# Substitutions in a minibinder against a bacterial ferredoxin

The target was a bacterial ferredoxin.

Target sequence: MDECIKNCQECHAACASLIPHCLHLGGSHSSKEHIGLLQDCAHICATALSFMLRESPRHTLTCGACAAVCRECATDCEAGANGDAWMLACAEQCRTCADSCARMVSLRMPAVSMH

Starting binder sequence: DEEEEDDEAMEALEALLKELKEMLKEIEADGGEDSEEERRELKVLIFLVRRVLRRVRERKEEREIEREEDD

Here is the predicted structure of the unmutated complex.
């Protein structure tokens, strides 16, 4: 859980800080679809973080949503980066976050593996 | 292999959306007035997952249109 909390914090910051960077670059980087996805990813990461910190029993559902959105965000950043180091770094952070969130979903049933 | 990735993403997102809707129904059915914040957050999650699912579906439709044009 602590790893996933850290990754969600870092991914939230990466996605949120990338928005003004992409708006500054302009052109396809400032498209509604790209900026909207960054906003969605930042939002879901903050939401997943909140559920984990509050120890909500529903945190596995928010982690699942976070993993899916972060994977899509990473794909979008990779496709549109055109060599931009910030976009590539954000994509890597999003994939790291997605992987840790997916592990949280997979670990929710440890009792099954006791046999 | 982009088509296969989109199919896998669509399946995962559709399954997640189904689980989220079922959880929301359970919370609403219990009449848990003390969990209003969680209900609100689940509704936002459903909205966000639907947006991502729409994005993946649109990408798949674009490939299907290109395939038809090649005929």
């Amino acid at each position: 859980m602590d790893e996933c909390i850290k990754n969600c914090q870092e991914c939230h910051a990466a996605c949120a800080s990338l928005i003004p960077h992409c708006l500054h670059l302009g052109g396809s980087h400032s498209s509604k679809e790209h900026i909207g996805l960054l906003q969605d990813c930042a939002h879901i990461c903050a939401t997943a973080l909140s559920f984990m910190l509050r120890e909500s029993p529903r945190h596995t559902l928010t982690c699942g949503a976070c993993a899916a959105v972060c994977r899509e965000c990473a794909t979008d950043c990779e496709a549109g980066a055109n060599g931009d180091a910030w976009m590539l770094a954000c994509a890597e952070q999003c994939r790291t976050c997605a992987d840790s969130c997916a592990r949280m979903v997979s670990l929710r049933m440890p009792a099954v593996s006791m046999h | 292999d982009e088509e296969e990735e989109d199919d896998e993403a669509m399946e995962a997102l559709e399954a997640l959306l189904k689980e989220l809707k079922e959880m929301l129904k359970e919370i609403e059915a219990d009449g848990g007035e003390d969990s209003e914040e969680e209900r609100r957050e689940l509704k936002v999650l459903i909205f966000l997952v639907r947006r991502v699912l729409r994005r993946v579906r649109e990408r798949k439709e674009e490939r299907e249109i290109e395939r038809e044009e090649d005929d």

All structures and outcomes described here were predicted by computation, and none was measured experimentally.

## 1. L42I and R55P

Binding was evaluated for L42I with R55P, which together hurt predicted binding. On the binder's second helix, Arg55 had rested against target Leu37 and formed a salt bridge with target Asp76, whereas binder Leu42 had no consistent contact. The variant could not be placed reliably and was dropped. Proline removes the charge and tends to disrupt helices, so R55P was the likelier cause.

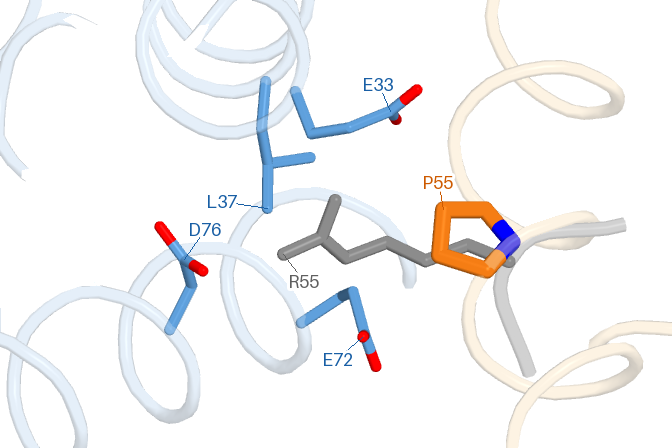
R55P overlaid on the baseline pose, with the old side chain in gray, the new one in orange, and target Glu33, Leu37, Glu72 and Asp76 in blue. Dashes in these pictures mark polar contacts in a single prediction; a bond that most other predictions lack is treated as absent in the text.

## 2. L48Y

In the L48Y variant, modelled binding was weaker than in the baseline. Binder Leu48, on the second helix, had packed against target Asp40 and His43. With tyrosine, no dependable binding geometry emerged, suggesting that the larger ring fitted this site poorly. Leucine was retained.

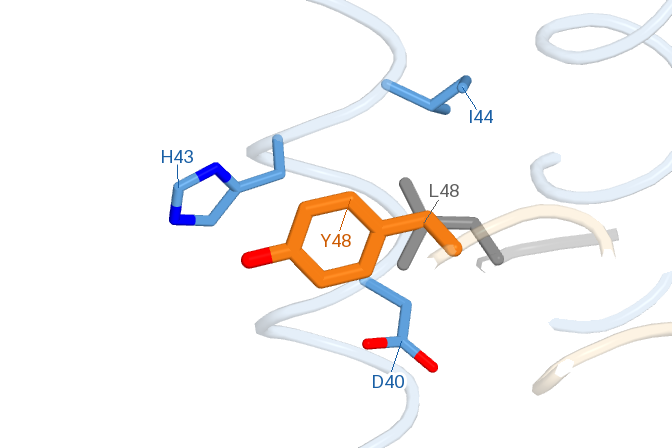
L48Y beside target Asp40, His43 and Ile44.

## 3. L42I and L45E

Predicted affinity after L42I and L45E stood below that of the baseline, and neither was kept. Unlike binder Leu42, Leu45 had engaged the target steadily, at target Ile44, Thr47 and Thr62. The new contacts were uncertain. Burying a carboxylate against these uncharged residues was probably costly, although L45E was not tested alone.

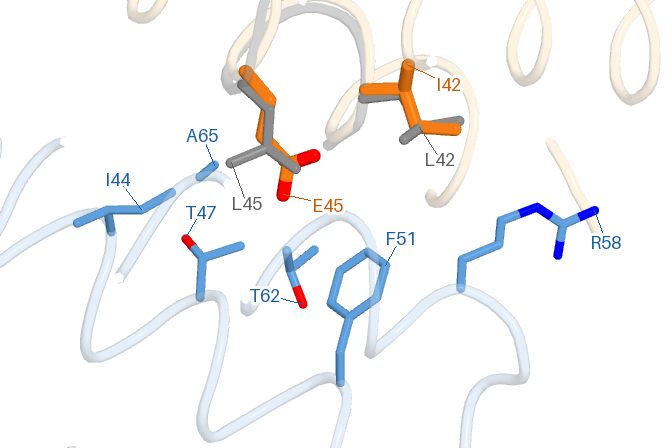
L45E and L42I overlaid on the baseline pose, with target Ile44, Thr47, Phe51 and Thr62.

## 4. E38Q and R55A

Combining E38Q with R55A hurt computed binding. Binder Glu38, on the second helix, had formed salt bridges with target Arg54 and Arg58 and a hydrogen bond with target Ser56. Glutamine removed its charge, while alanine removed the binder's charged partner for target Asp76. Either loss might explain why the variant lacked a well-defined placement, and the baseline was unchanged.

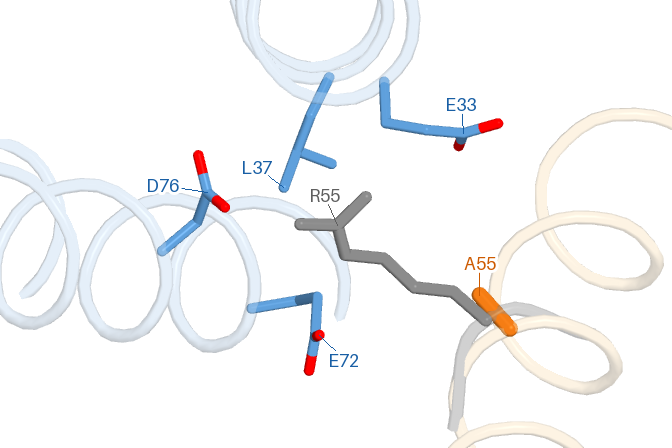
R55A overlaid on the baseline pose, with target Glu33, Leu37, Glu72 and Asp76.

## 5. L13F and R55H

With L13F and R55H, the predicted association was weaker than in the baseline. Leu13, on the binder's first helix, had lain against target Ala68. Phenylalanine may have crowded that spot, and histidine, shorter than arginine and mostly neutral, would pair less well with target Asp76. No trustworthy complex was available to separate these explanations, and both substitutions were discarded.

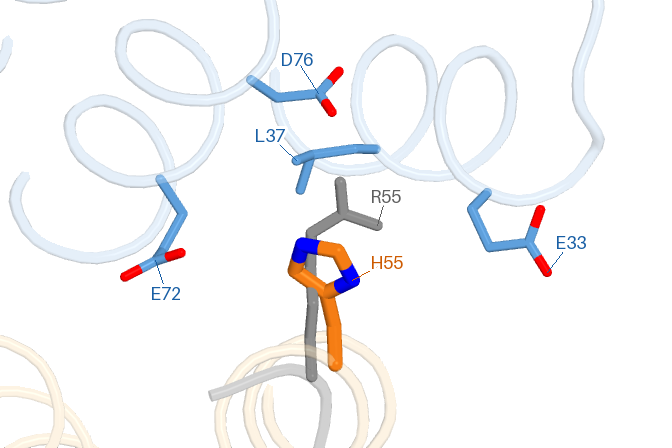
R55H with target Glu33, Leu37, Glu72 and Asp76.

## 6. I27Q and E38R

Computed affinity after I27Q and E38R fell below that of the baseline, which remained the starting design. Binder Ile27, on the first helix, and binder Glu38 had both touched target Arg58. The variant's contacts could not be established, but reversing the charge beside target Arg54 and Arg58 plausibly caused repulsion. Loss of the nonpolar isoleucine may also have contributed.

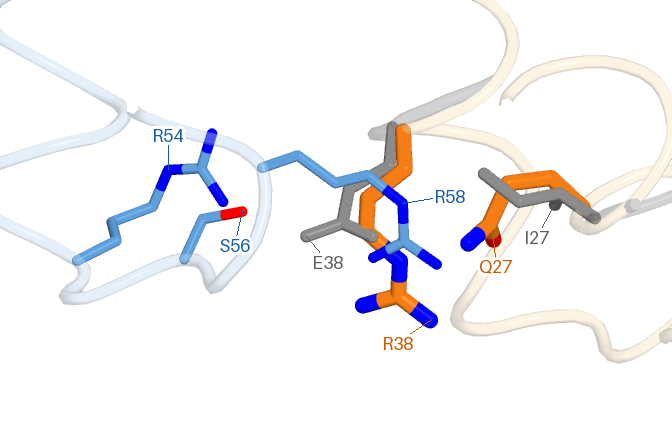
E38R and I27Q overlaid on the baseline pose, with target Arg54, Ser56 and Arg58.

## 7. L16R

Binding was evaluated for L16R, which greatly helped predicted binding and became the new baseline. On the binder's first helix, Arg16 packed against target Gly64 and Ala65, just as leucine had. New contacts appeared on the second helix, between binder Val52 and target Leu37 and between binder Val56 and target Glu72. These suggested a small shift in how the binder sat, but the local contacts did not explain so large a gain.

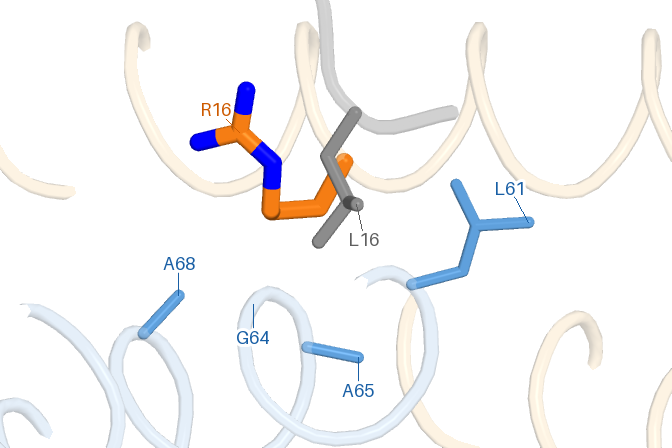
L16R beside target Leu61, Gly64, Ala65 and Ala68.

## 8. A9E

In the A9E variant, modelled binding was far weaker than in the baseline. Ala9, on the binder's first helix, had only grazed target Glu72. Glutamate would add bulk and a like charge next to that residue, a plausible reason why no reliable arrangement was found. Alanine was retained.

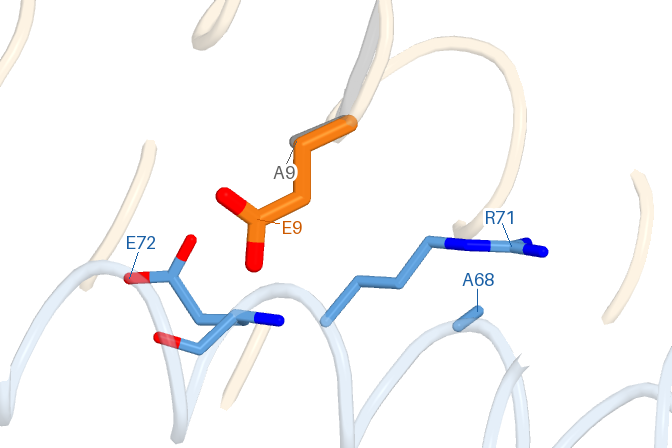
A9E overlaid on the baseline pose, with target Ala68, Arg71 and Glu72.

## 9. R51Y and R55N

Predicted affinity after R51Y and R55N stood far below that of the baseline. On the second helix, binder Arg51 had formed a salt bridge with target Asp40. In this baseline, binder Arg55 had paired with target Glu72 and Asp76 while lying against target Glu33 and Leu37. Removing both positive charges probably cost these ion pairs, though the new interface was unresolved. Neither substitution was kept.

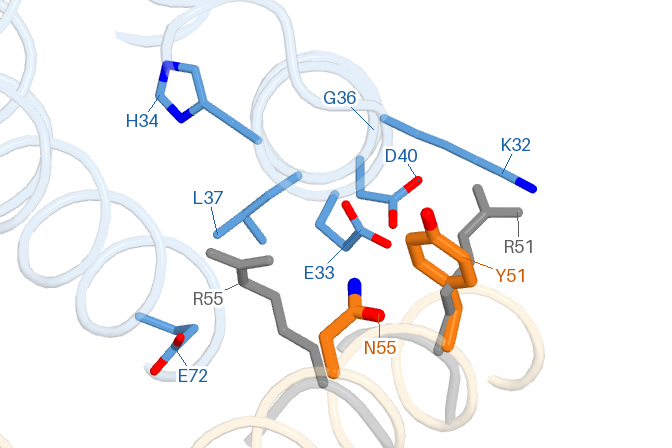
R55N and R51Y overlaid on the baseline pose, with target Glu33, Leu37, Asp40 and Glu72.

## 10. I27F and E38S

Together, I27F and E38S severely hurt computed binding and were dropped. Serine could not reproduce the salt bridges from binder Glu38 to target Arg54 and Arg58, and might also have lost its contact with target Phe51. Phenylalanine added bulk where binder Ile27 had met target Arg58. Without a credible bound structure, both explanations remained tentative.

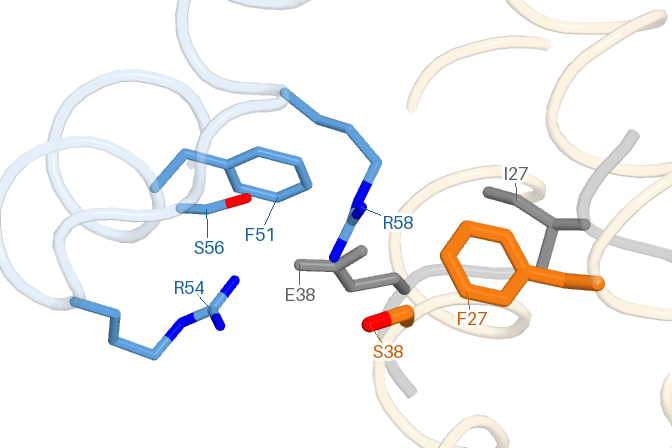
E38S and I27F with target Phe51, Arg54, Ser56 and Arg58.

## 11. R16K and V44L

In the variant carrying R16K and V44L, predicted binding was far weaker than in the baseline, which was retained. Binder Arg16 had contacted target Gly64 and Ala65, and binder Val44, on the second helix, had contacted target His43. Both substitutions were chemically conservative, yet the binder's position became uncertain. The contacts did not reveal which was responsible.

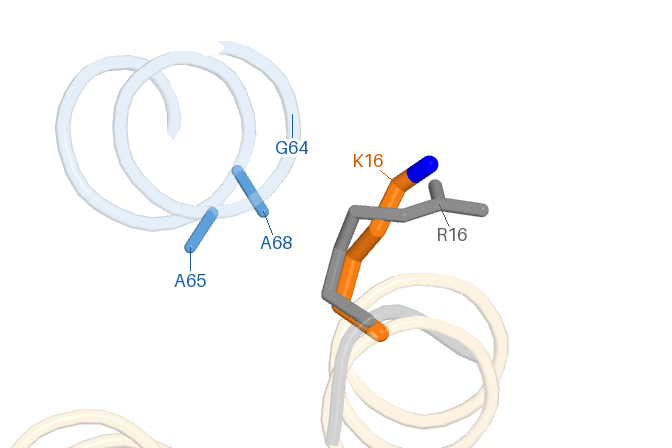
R16K with target Gly64, Ala65 and Ala68.

## 12. R55Q

Modelled affinity after R55Q was far below that of the baseline, so arginine stayed. Glutamine can form hydrogen bonds but cannot replace the salt bridges to target Glu72 and Asp76, and the variant had no clear binding mode. This single substitution showed that binder Arg55 mattered in this baseline, probably through its charge and reach. The earlier losses involving proline, alanine, histidine and asparagine fitted that reading.

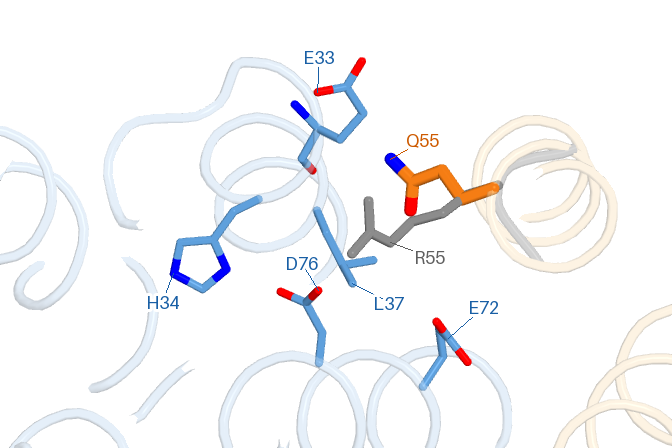
R55Q overlaid on the baseline pose, with target Glu33, Leu37, Glu72 and Asp76.

## 13. R16S and E19T

Binding was evaluated for R16S with E19T, which neither helped nor hurt predicted binding appreciably. Binder Ser16 still touched target Ala65 but no longer Gly64. One turn along the first helix, binder Thr19 met target Leu61 as glutamate had. A long, positive side chain at binder position 16 thus appeared dispensable, at least alongside Thr19. The baseline was unchanged.

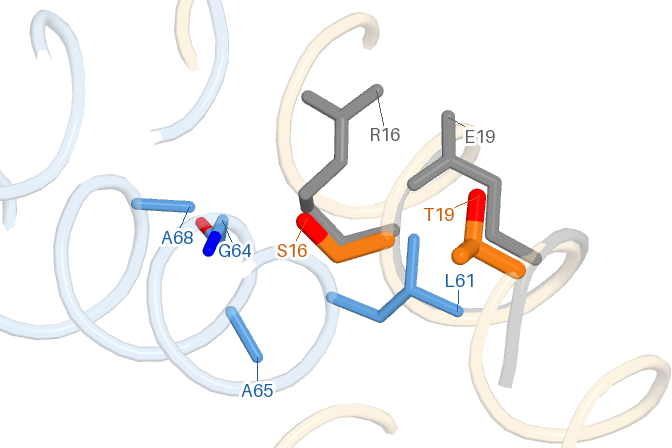
R16S and E19T beside target Leu61, Gly64, Ala65 and Ala68.

## 14. L13K and I27V

With L13K and I27V, the computed association was far weaker than in the baseline, and both were discarded. Lysine put a charge where binder Leu13 had covered the methyl group of target Ala68, while valine shortened the side chain facing target Arg58. Either could have weakened nonpolar packing, but the new contacts could not be assigned.

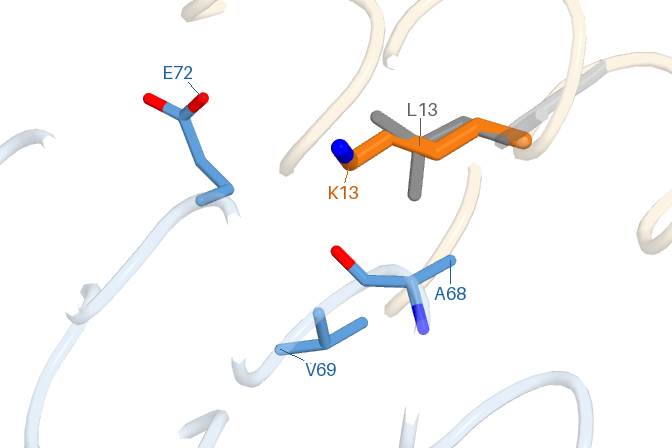
L13K overlaid on the baseline pose, with target Ala68, Val69 and Glu72.

## 15. R16I and L48I

Predicted affinity after R16I and L48I stood above that of the baseline, and both were carried forward. Binder Ile16 reached target Leu61 as well as Gly64 and Ala65, and binder Leu20 regained contact with target Leu61. Binder Ile48 kept target Asp40 and His43 but lost Ile44. Contacts from binder Val52 to target Leu37 and from binder Arg55 to target Glu33 also disappeared. Better nonpolar packing around target Leu61 may have outweighed these losses, although neither substitution was tested alone.

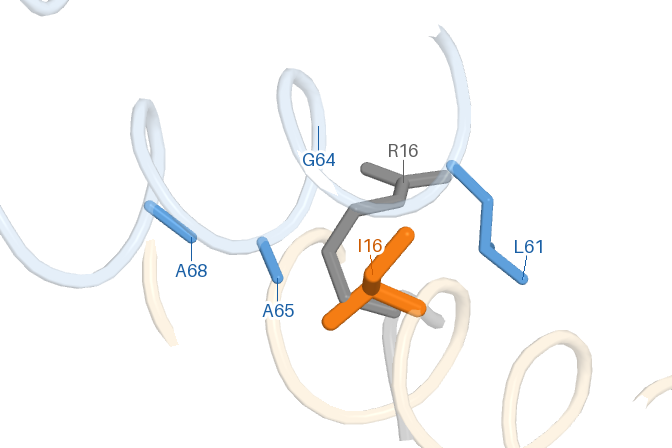
R16I beside target Leu61, Gly64, Ala65 and Ala68.

## 16. D1S and I27L

Combining D1S with I27L helped modelled binding, and both were kept. Binder position 1, in a loop at the N-terminus, had no persistent target contact before or after. Binder Leu27 lay against target Arg58 as isoleucine had. Leucine's greater helix propensity might have helped, but the contacts did not account for the gain or assign it to either substitution.

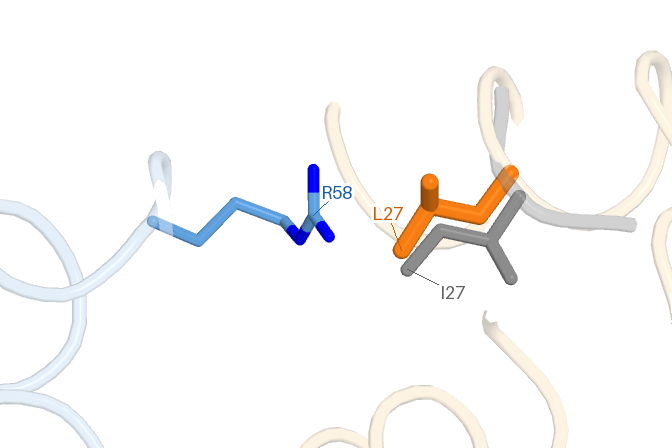
I27L beside target Arg58.

## The final design and what the target favored

The best design carried D1S, L16I, I27L and L48I relative to the start. It was predicted to bind far better than the starting design, with a confidently modelled interface.

Final binder sequence: SEEEEDDEAMEALEAILKELKEMLKELEADGGEDSEEERRELKVLIFIVRRVLRRVRERKEEREIEREEDD

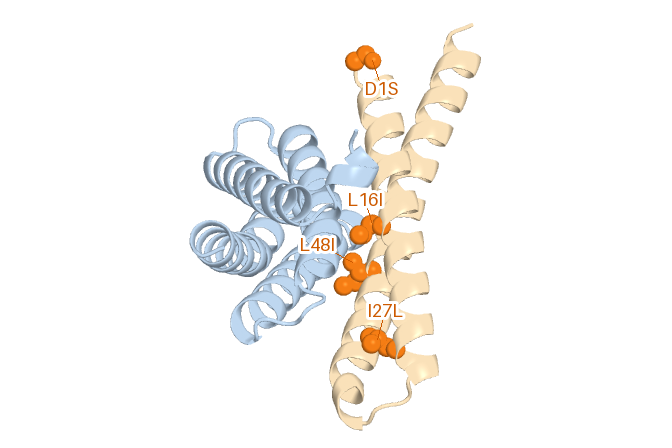
The final complex, with the target in pale blue, the binder in pale orange and side chains that differ from the start as orange spheres.

The predictions favored an aliphatic binding face flanked by complementary charges. On the binder's first helix, Leu13 and Ile16 covered the small target residues Ala68, Gly64 and Ala65, while binder Leu20, Met23 and Leu27 covered target Leu61 and Arg58. Binder position 16 was permissive, accepting arginine, serine or isoleucine in the combinations tested. On the second helix, binder Val44, Leu45 and Ile48 formed a nonpolar center against target Asp40, His43, Ile44, Thr47 and Thr62, and binder Val52 and Val56 extended it toward target Val69 and Glu72.

At one end, the favored design presented acidic Glu38 and Glu41 to the basic patch formed by target Arg54 and Arg58. At the other, binder Arg51 and Arg59 paired with target Asp40 and Glu72, respectively. The predictions also favored keeping binder Arg55: although it was not among the final design's steady contacts, every variant that replaced it fared worse.

The changes most clearly disfavored in the binder were glutamate at position 9, tyrosine at 48 and glutamine at 55, each tested alone. Paired substitutions argued more tentatively against removing the negative charge at position 38, adding charge at 13 or 45, placing aromatic rings at 13 or 27, and putting proline in the second helix.